Nanobody design against a Chloroflexota YdhG-like domain

The binder covers a surface of mixed strands and loops, where exposed tyrosines and a methionine lie among basic side chains, next to a lysine-rich stretch near the N-terminus. The target is a YdhG-like domain-containing protein from a Chloroflexota bacterium, possibly just one domain of it. All structures and binding outcomes here are predicted by computation; none is measured.

Target sequence: MPVGRSGVPTRKLTAKPAKTVDDYIASAPKDRRAALTKLRQTIKAAAPKATEIVSYGMAGFKQGGERVAYFAYWKAHTALYGTSREFIDAHAAELKPYVQSKGTLQFPAGKPLPYGLVTKIVKDRVAEIERAG

Starting nanobody: QVQLQESGGGLVQPGGSLRLSCSASGSDTDFATMGWYRQALGKQRELVANIFGEFPTTYIDSVKGRFTISRDNAKNMVYLQMNSLKPEDTAVYFCNARYTYGGGETYAEDYWGQGTQVTVSS

Co-folded model of the target and the binder:
Amino acid sequence: MPVGRSGVPTRKLTAKPAKTVDDYIASAPKDRRAALTKLRQTIKAAAPKATEIVSYGMAGFKQGGERVAYFAYWKAHTALYGTSREFIDAHAAELKPYVQSKGTLQFPAGKPLPYGLVTKIVKDRVAEIERAG
Amino acid sequence: QVQLQESGGGLVQPGGSLRLSCSASGSDTDFATMGWYRQALGKQRELVANIFGEFPTTYIDSVKGRFTISRDNAKNMVYLQMNSLKPEDTAVYFCNARYTYGGGETYAEDYWGQGTQVTVSS
């Protein structure tokens, strides 16, 4: 699917999917599930106090009412949302292959996700949350 | 069941301002996308502005710099601030809310309000 094709799908199902991260990952194509499962586990390990939610149709992780991380699978990539400007600037060389705009990182579907980098992003965000609280 | 209710339409002179509001009620209002569409007489309904989650907004070119969309998730509201209104903005404005799942690849469901009339004339 070309990037940039916009539009609202009109197809409907008879029932809404269940709102768990387990069900979210199970809804993905089979060849994407292992990577998404490892991404989930990576985030949970880096943010052990966070709770899982499905919100906005994405897998989300929150701690004390604060956003830790959100990810979503797309046809050609997996997106990680909400990476801070501060972190991006501090890690520009490492993040350059993945930065799209406005704190969104995109990881091509056919390549291994950079789980070590995800750990750094999540730990930085958790430290930020804990300093403010 | 989800219901959307628009308000804030009316008659205004060119150059004027209006603020549209849309309230969402029902058993599940955690929409991936909320937005505004408009339909002028004799024309197809067109996107005006969207918000995806808490993330970047989209506007059609003809309203950029004049219209601002915003969302209050705690109140289940979406707003459209319309400034510097022109006769070409005359239309029925519809609130839209959309669930997606897996980027819209496995589940998508749209909800629409009944619309609110905006008329810009001297």

Numbering runs sequentially along each chain, without an antibody scheme. At the start, the binder's D30, A32, E54 and framework N73 surround target Y56. CDR2 phenylalanines cover target M58, R67 and Y81, while CDR3 reaches the N-terminal stretch. Replacements always refer to the binder, and the starting design is the first running best.

1. Y101M with E109Y is inferior by the score and is dropped. In CDR3, Y101 lies against target P17, Y24 and S27 and hydrogen-bonds to the A18 backbone, while E109 has no lasting contact. The variant has no reliable pose. Losing the tyrosine's ring and hydroxyl may matter, though the replacements are not separated.

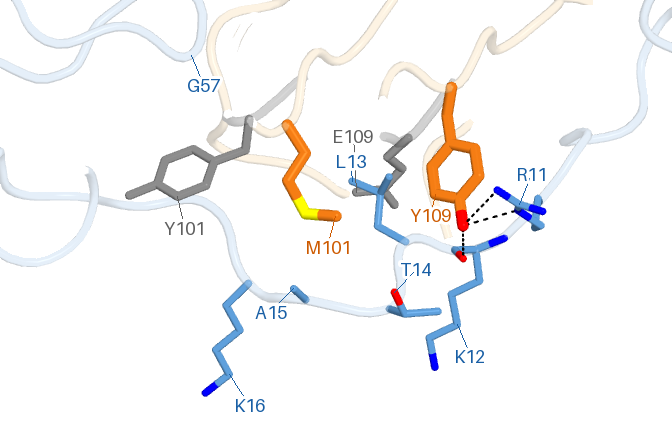
Y101M and E109Y near target L13, A15 and K16, with old side chains gray, new ones orange and target residues blue. These views use one predicted model apiece and draw its polar contacts as dashes; the text goes by what most predictions agree on, which may be fewer bonds.

2. R98T with E109D comes out behind in the prediction and is not kept. Neither CDR3 residue holds a steady contact beforehand, and the variant cannot be placed with confidence. The contacts do not explain the loss; an effect on loop shape is possible.

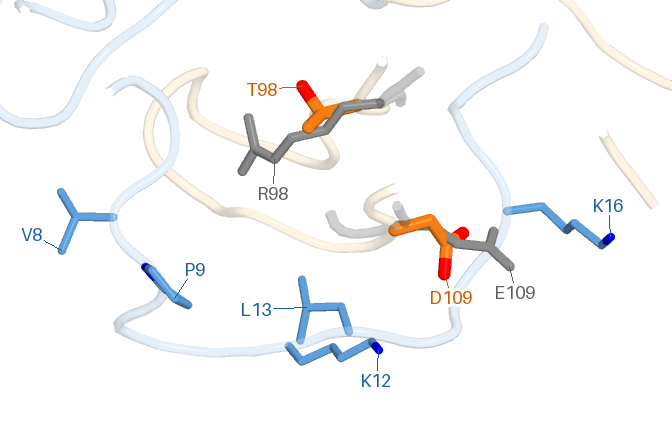
R98T and E109D with target V8, P9, K12, L13 and K16.

3. R98Y with Y99E also falls behind the running best and is discarded. In CDR3, R98 makes no regular contact and Y99 only grazes target K16 and K19. Glutamate might seem suited to those lysines, but no dependable pose emerges to show a pairing.

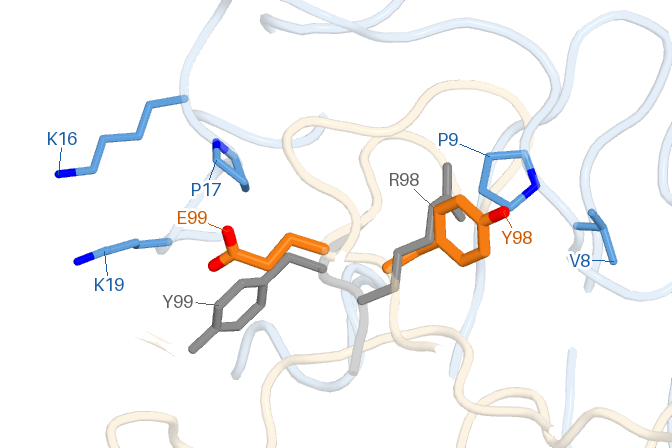
R98Y and Y99E with target K16, P17 and K19.

4. F55W with T100N is about level by the score, so the running best stands. In CDR2, tryptophan retains phenylalanine's contacts with target R67 and Y81 and adds Y70 and G82. CDR3 position 100 stays marginal, brushing target G57. As the pose shifts, binder Y101 leaves target Y24 and S27. The larger ring appears to fit, without net gain for the pair.

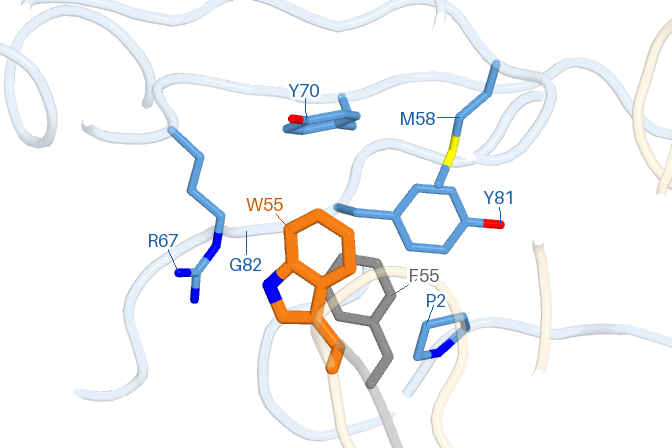
F55W with target R67, Y70, Y81 and G82.

5. G102L with Y107L is far inferior by the score and is set aside. In CDR3, G102 skims target Y24, G57 and Y73, and Y107 rests on L13, A15 and P17. No trustworthy pose remains. Leucine may crowd the glycine's space or restrict the loop, and the tyrosine's ring is lost too.

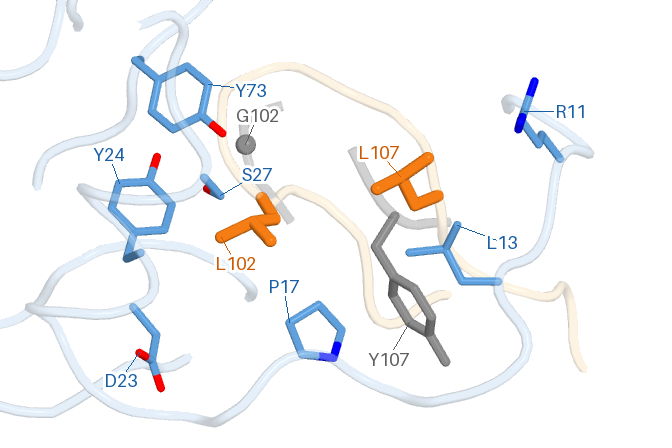
G102L and Y107L, laid onto the earlier design's pose, with target L13, P17, Y24 and Y73.

6. P56T with E105D comes out ahead and becomes the running best. CDR2 position 56 gives up packing on target K102 for a light touch on T104. The shorter acid in CDR3 loses its backbone hydrogen bond to target K75 and only brushes that residue. The gain may instead come from the shifted pose: binder F55 and N73 now pack against target Y56, and Y101 exchanges target Y24 and S27 for K16.

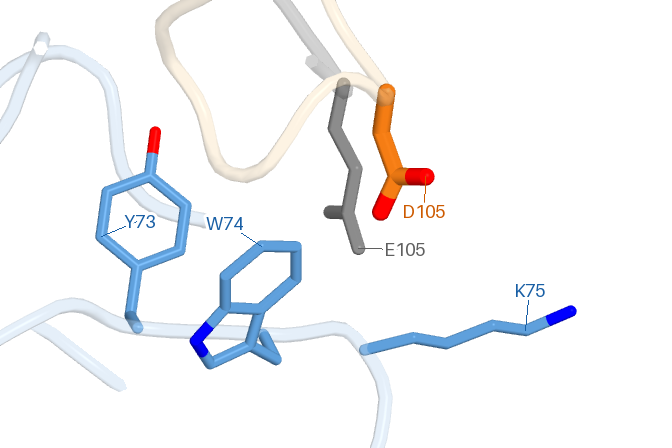
E105D with target Y73, W74 and K75.

7. G53D with E54W lands far behind in the prediction and is dropped. In CDR2, G53 just reaches target Y56, while E54 hydrogen-bonds to it, packs against it and forms a salt bridge with target R67. The variant has no reliable pose. Tryptophan cannot supply that charge pairing, and aspartate may crowd the tyrosine; either could be responsible.

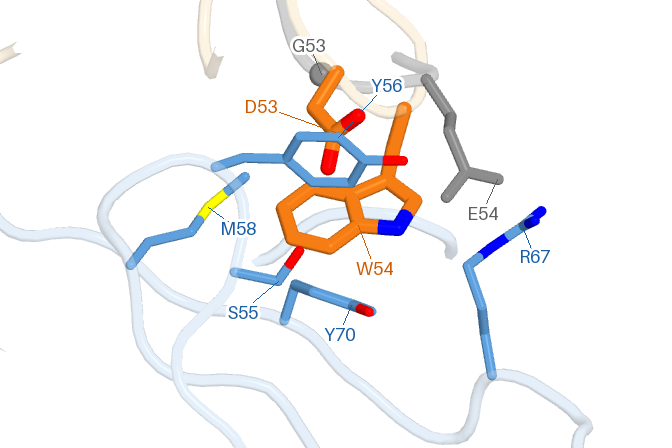
G53D and E54W, laid onto the earlier design's pose, with target Y56, M58 and R67.

8. A32R with G53A is superior by the score, and both are carried forward. In CDR1, A32 only packs on target Y56; arginine also reaches M58 and hydrogen-bonds to the backbone of Y56 and G57. In CDR2, alanine's methyl turns a glancing contact with target Y56 into packing. Both plausibly help, although the pose shifts and binder F55 leaves target Y56 and M58.

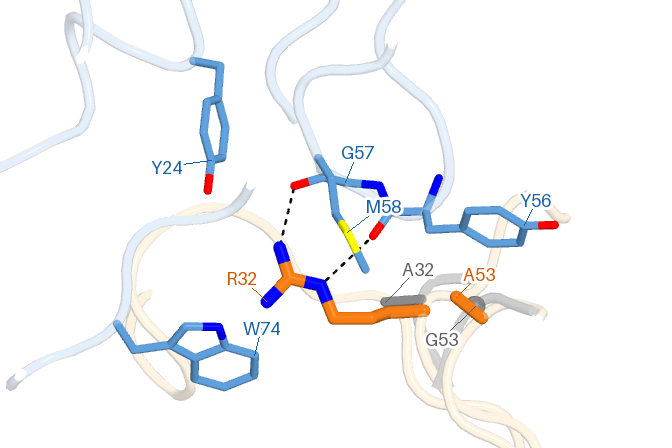
A32R and G53A with target Y56, G57, M58 and W74.

9. R32W with Y99D is far inferior to the running best and is not kept. It removes the CDR1 arginine's hydrogen bonds to the target Y56 and G57 backbone, along with the CDR3 ring now resting on target P17. No convincing pose results. A rigid indole probably cannot mimic arginine's reach, and aspartate offers proline little nonpolar surface.

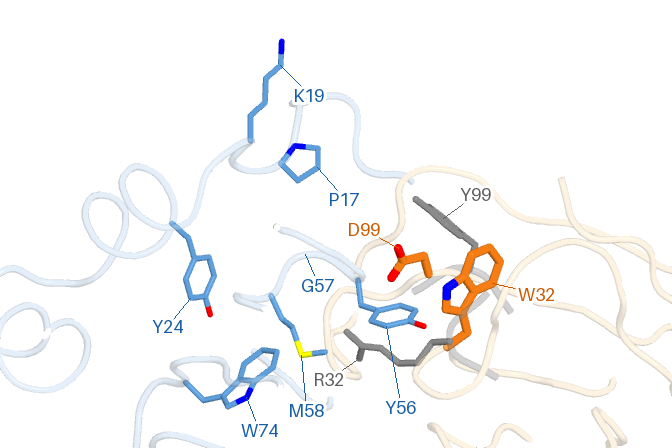
R32W and Y99D with target P17, Y56, G57 and M58.

10. Y107V, A108E and D110Q together leave the prediction about even and are not adopted. Valine loses the tyrosine's contact with target A15, and the other CDR3 positions have no steady partner before or after. The pose shifts and binder Y99 leaves target P17. These contacts seem dispensable here, unless something offsets their loss.

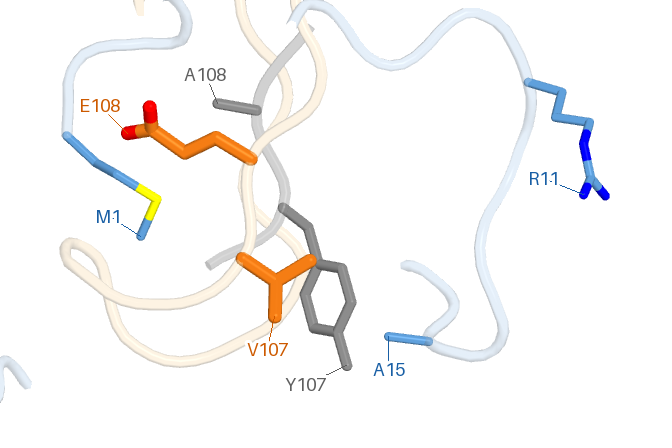
Y107V and A108E with target M1, R11 and A15.

11. F52Y with A53G comes out far behind and is discarded. In CDR2, F52 sits on target M58, W74 and Y81, and A53 on Y56; neither new residue holds a contact. The shifted pose also breaks the salt bridge from binder E54 to target R67. Earlier designs bind in the model with G53, so the added hydroxyl in a largely nonpolar site is the likelier cause.

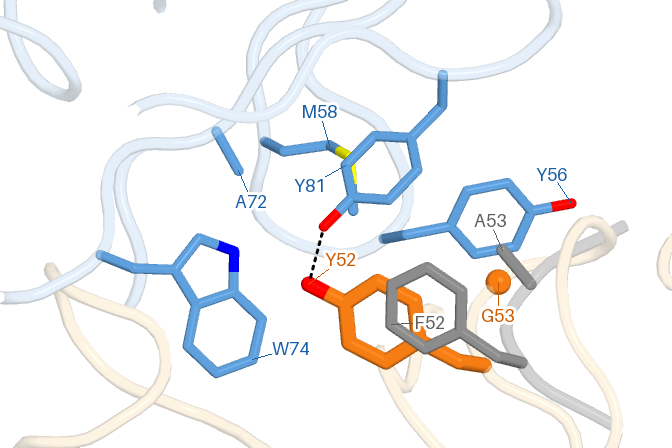
F52Y and A53G with target Y56, M58, W74 and Y81.

12. F55L with T56V is much inferior by the score, leaving the running best in place. In CDR2, leucine keeps target R67 and Y81 but loses Y70 and G82. Valine packs on target K102, where threonine only grazed S101 and T104. The pose moves, and binder T57 gains a backbone hydrogen bond to K102 while E54 loses target R67. The new contacts apparently cannot make up for those lost around R67.

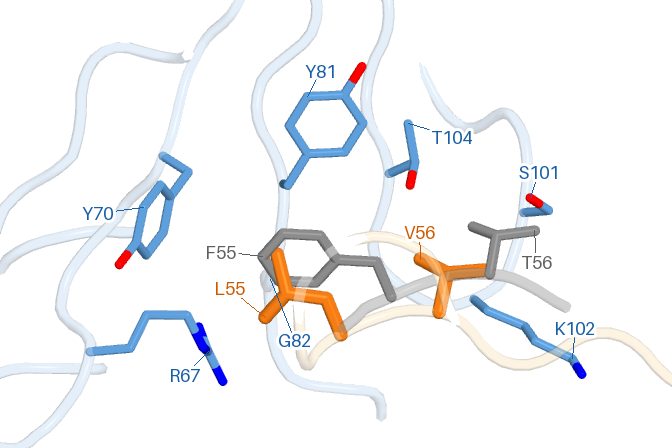
F55L and T56V with target R67, Y70, Y81, G82 and K102.

13. D28I, A108E and D110Q together come out ahead, giving a new running best. Isoleucine in CDR1 forfeits a salt bridge with target K19 and finds no steady partner. In CDR3, previously unengaged positions 108 and 110 now brush target R11 and R5, respectively. The pose shifts: binder T29 packs on target Y56 and forms a backbone-to-backbone hydrogen bond with it, D30 and R71 lose contacts there, and Y107 meets target R11. Variant 10 shares the CDR3 pair without gaining, which points toward D28I, but that variant also lacks Y107.

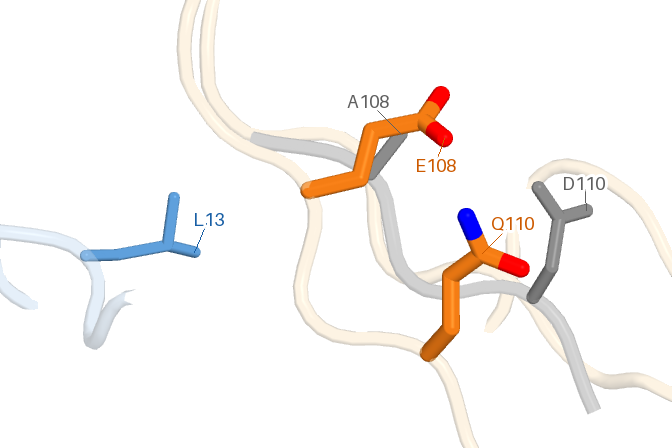
A108E and D110Q with target L13.

14. Y101D with Y107P is far inferior by the score and is dropped. In CDR3, Y101 spans target L13, A15, K16 and P17, whereas aspartate meets only W74. Proline loses Y107's contact with target R11, and binder T29 no longer packs on target Y56 in the altered pose. Removing both rings probably loosens the loop's hold on the N-terminal stretch.

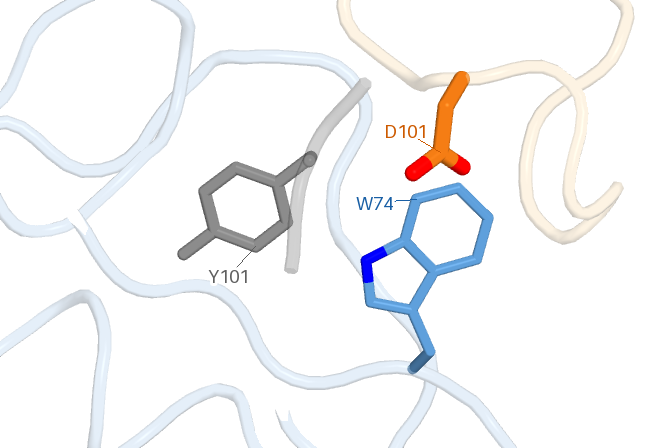
Y101D with target W74, the old binder laid onto the new pose.

15. R32L, Y101L and Y111T together fall behind in the prediction and are not kept. Leucine in CDR1 packs on target Y56 and W74 but cannot make arginine's hydrogen bonds. In CDR3, L101 moves from the target's L13–P17 stretch to Y24 and G57, and position 111 loses a faint contact with target R5. The shift also brings binder R98 near that like-charged arginine. Nonpolar packing alone seems an inadequate substitute.

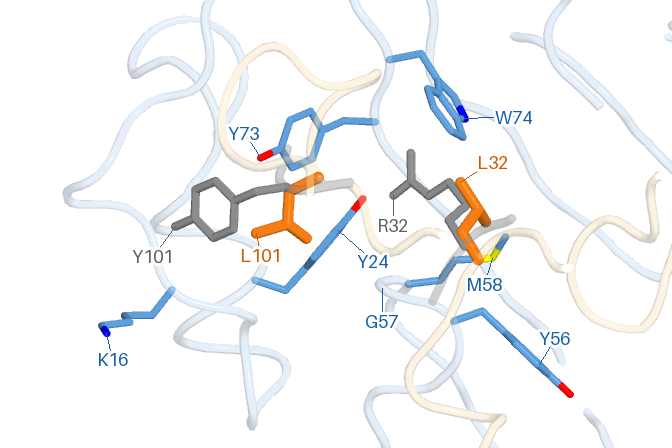
R32L and Y101L with target K16, Y24, Y56, G57 and W74.

16. R32Y, A53Y and G103V together come out far behind and are discarded. Beforehand, R32 in CDR1 bonds to the target Y56 and G57 backbone, A53 in CDR2 fits against Y56, and G103 in CDR3 skims target Y73, W74 and K75. No reliable pose is found. Lost hydrogen bonds or bulk at the small residues could each explain this.

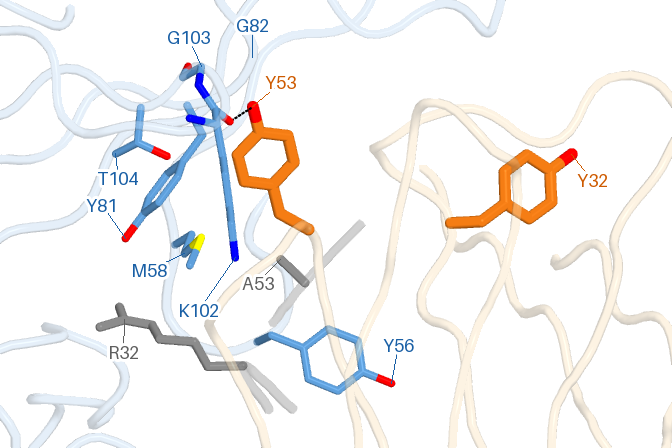
R32Y and A53Y with target Y56, M58, Y81 and G82.

The overall best is variant 13, carrying D28I, A32R, G53A, P56T, E105D, A108E and D110Q. It is far superior to the start by the score, and its interface is predicted with confidence.

Final nanobody: QVQLQESGGGLVQPGGSLRLSCSASGSITDFRTMGWYRQALGKQRELVANIFAEFTTTYIDSVKGRFTISRDNAKNMVYLQMNSLKPEDTAVYFCNARYTYGGGDTYEEQYWGQGTQVTVSS

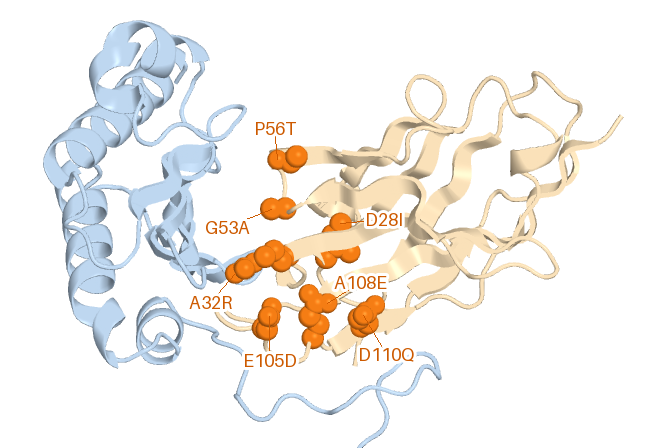
The final complex, with the target pale blue, the binder pale orange and side chains that differ from the start as orange spheres.

The predictions favor a binder that surrounds target Y56, using T29's backbone, a small residue at 53, E54 and framework N73. Arginine suits binder position 32, bonding to the target Y56 and G57 backbone while lying on M58 and W74. An acid at 54 pairs with target R67. Phenylalanine suits 52, against target M58, W74 and Y81, and an aromatic ring suits 55, against R67, Y70, Y81 and G82. In CDR3, tyrosine at 101 covers the target's L13–P17 stretch, supported by Y99, E109 and the more replaceable Y107.

Because every variant combines replacements, the cautions are inferences. The predictions disfavor replacing binder R32, E54 or Y101, adding a hydroxyl at 52, removing the ring at 55, and putting bulk at 53 or at glycines 102 and 103. Although the target surface is basic, the variants with new acids at 53, 99 or 101 all fall behind.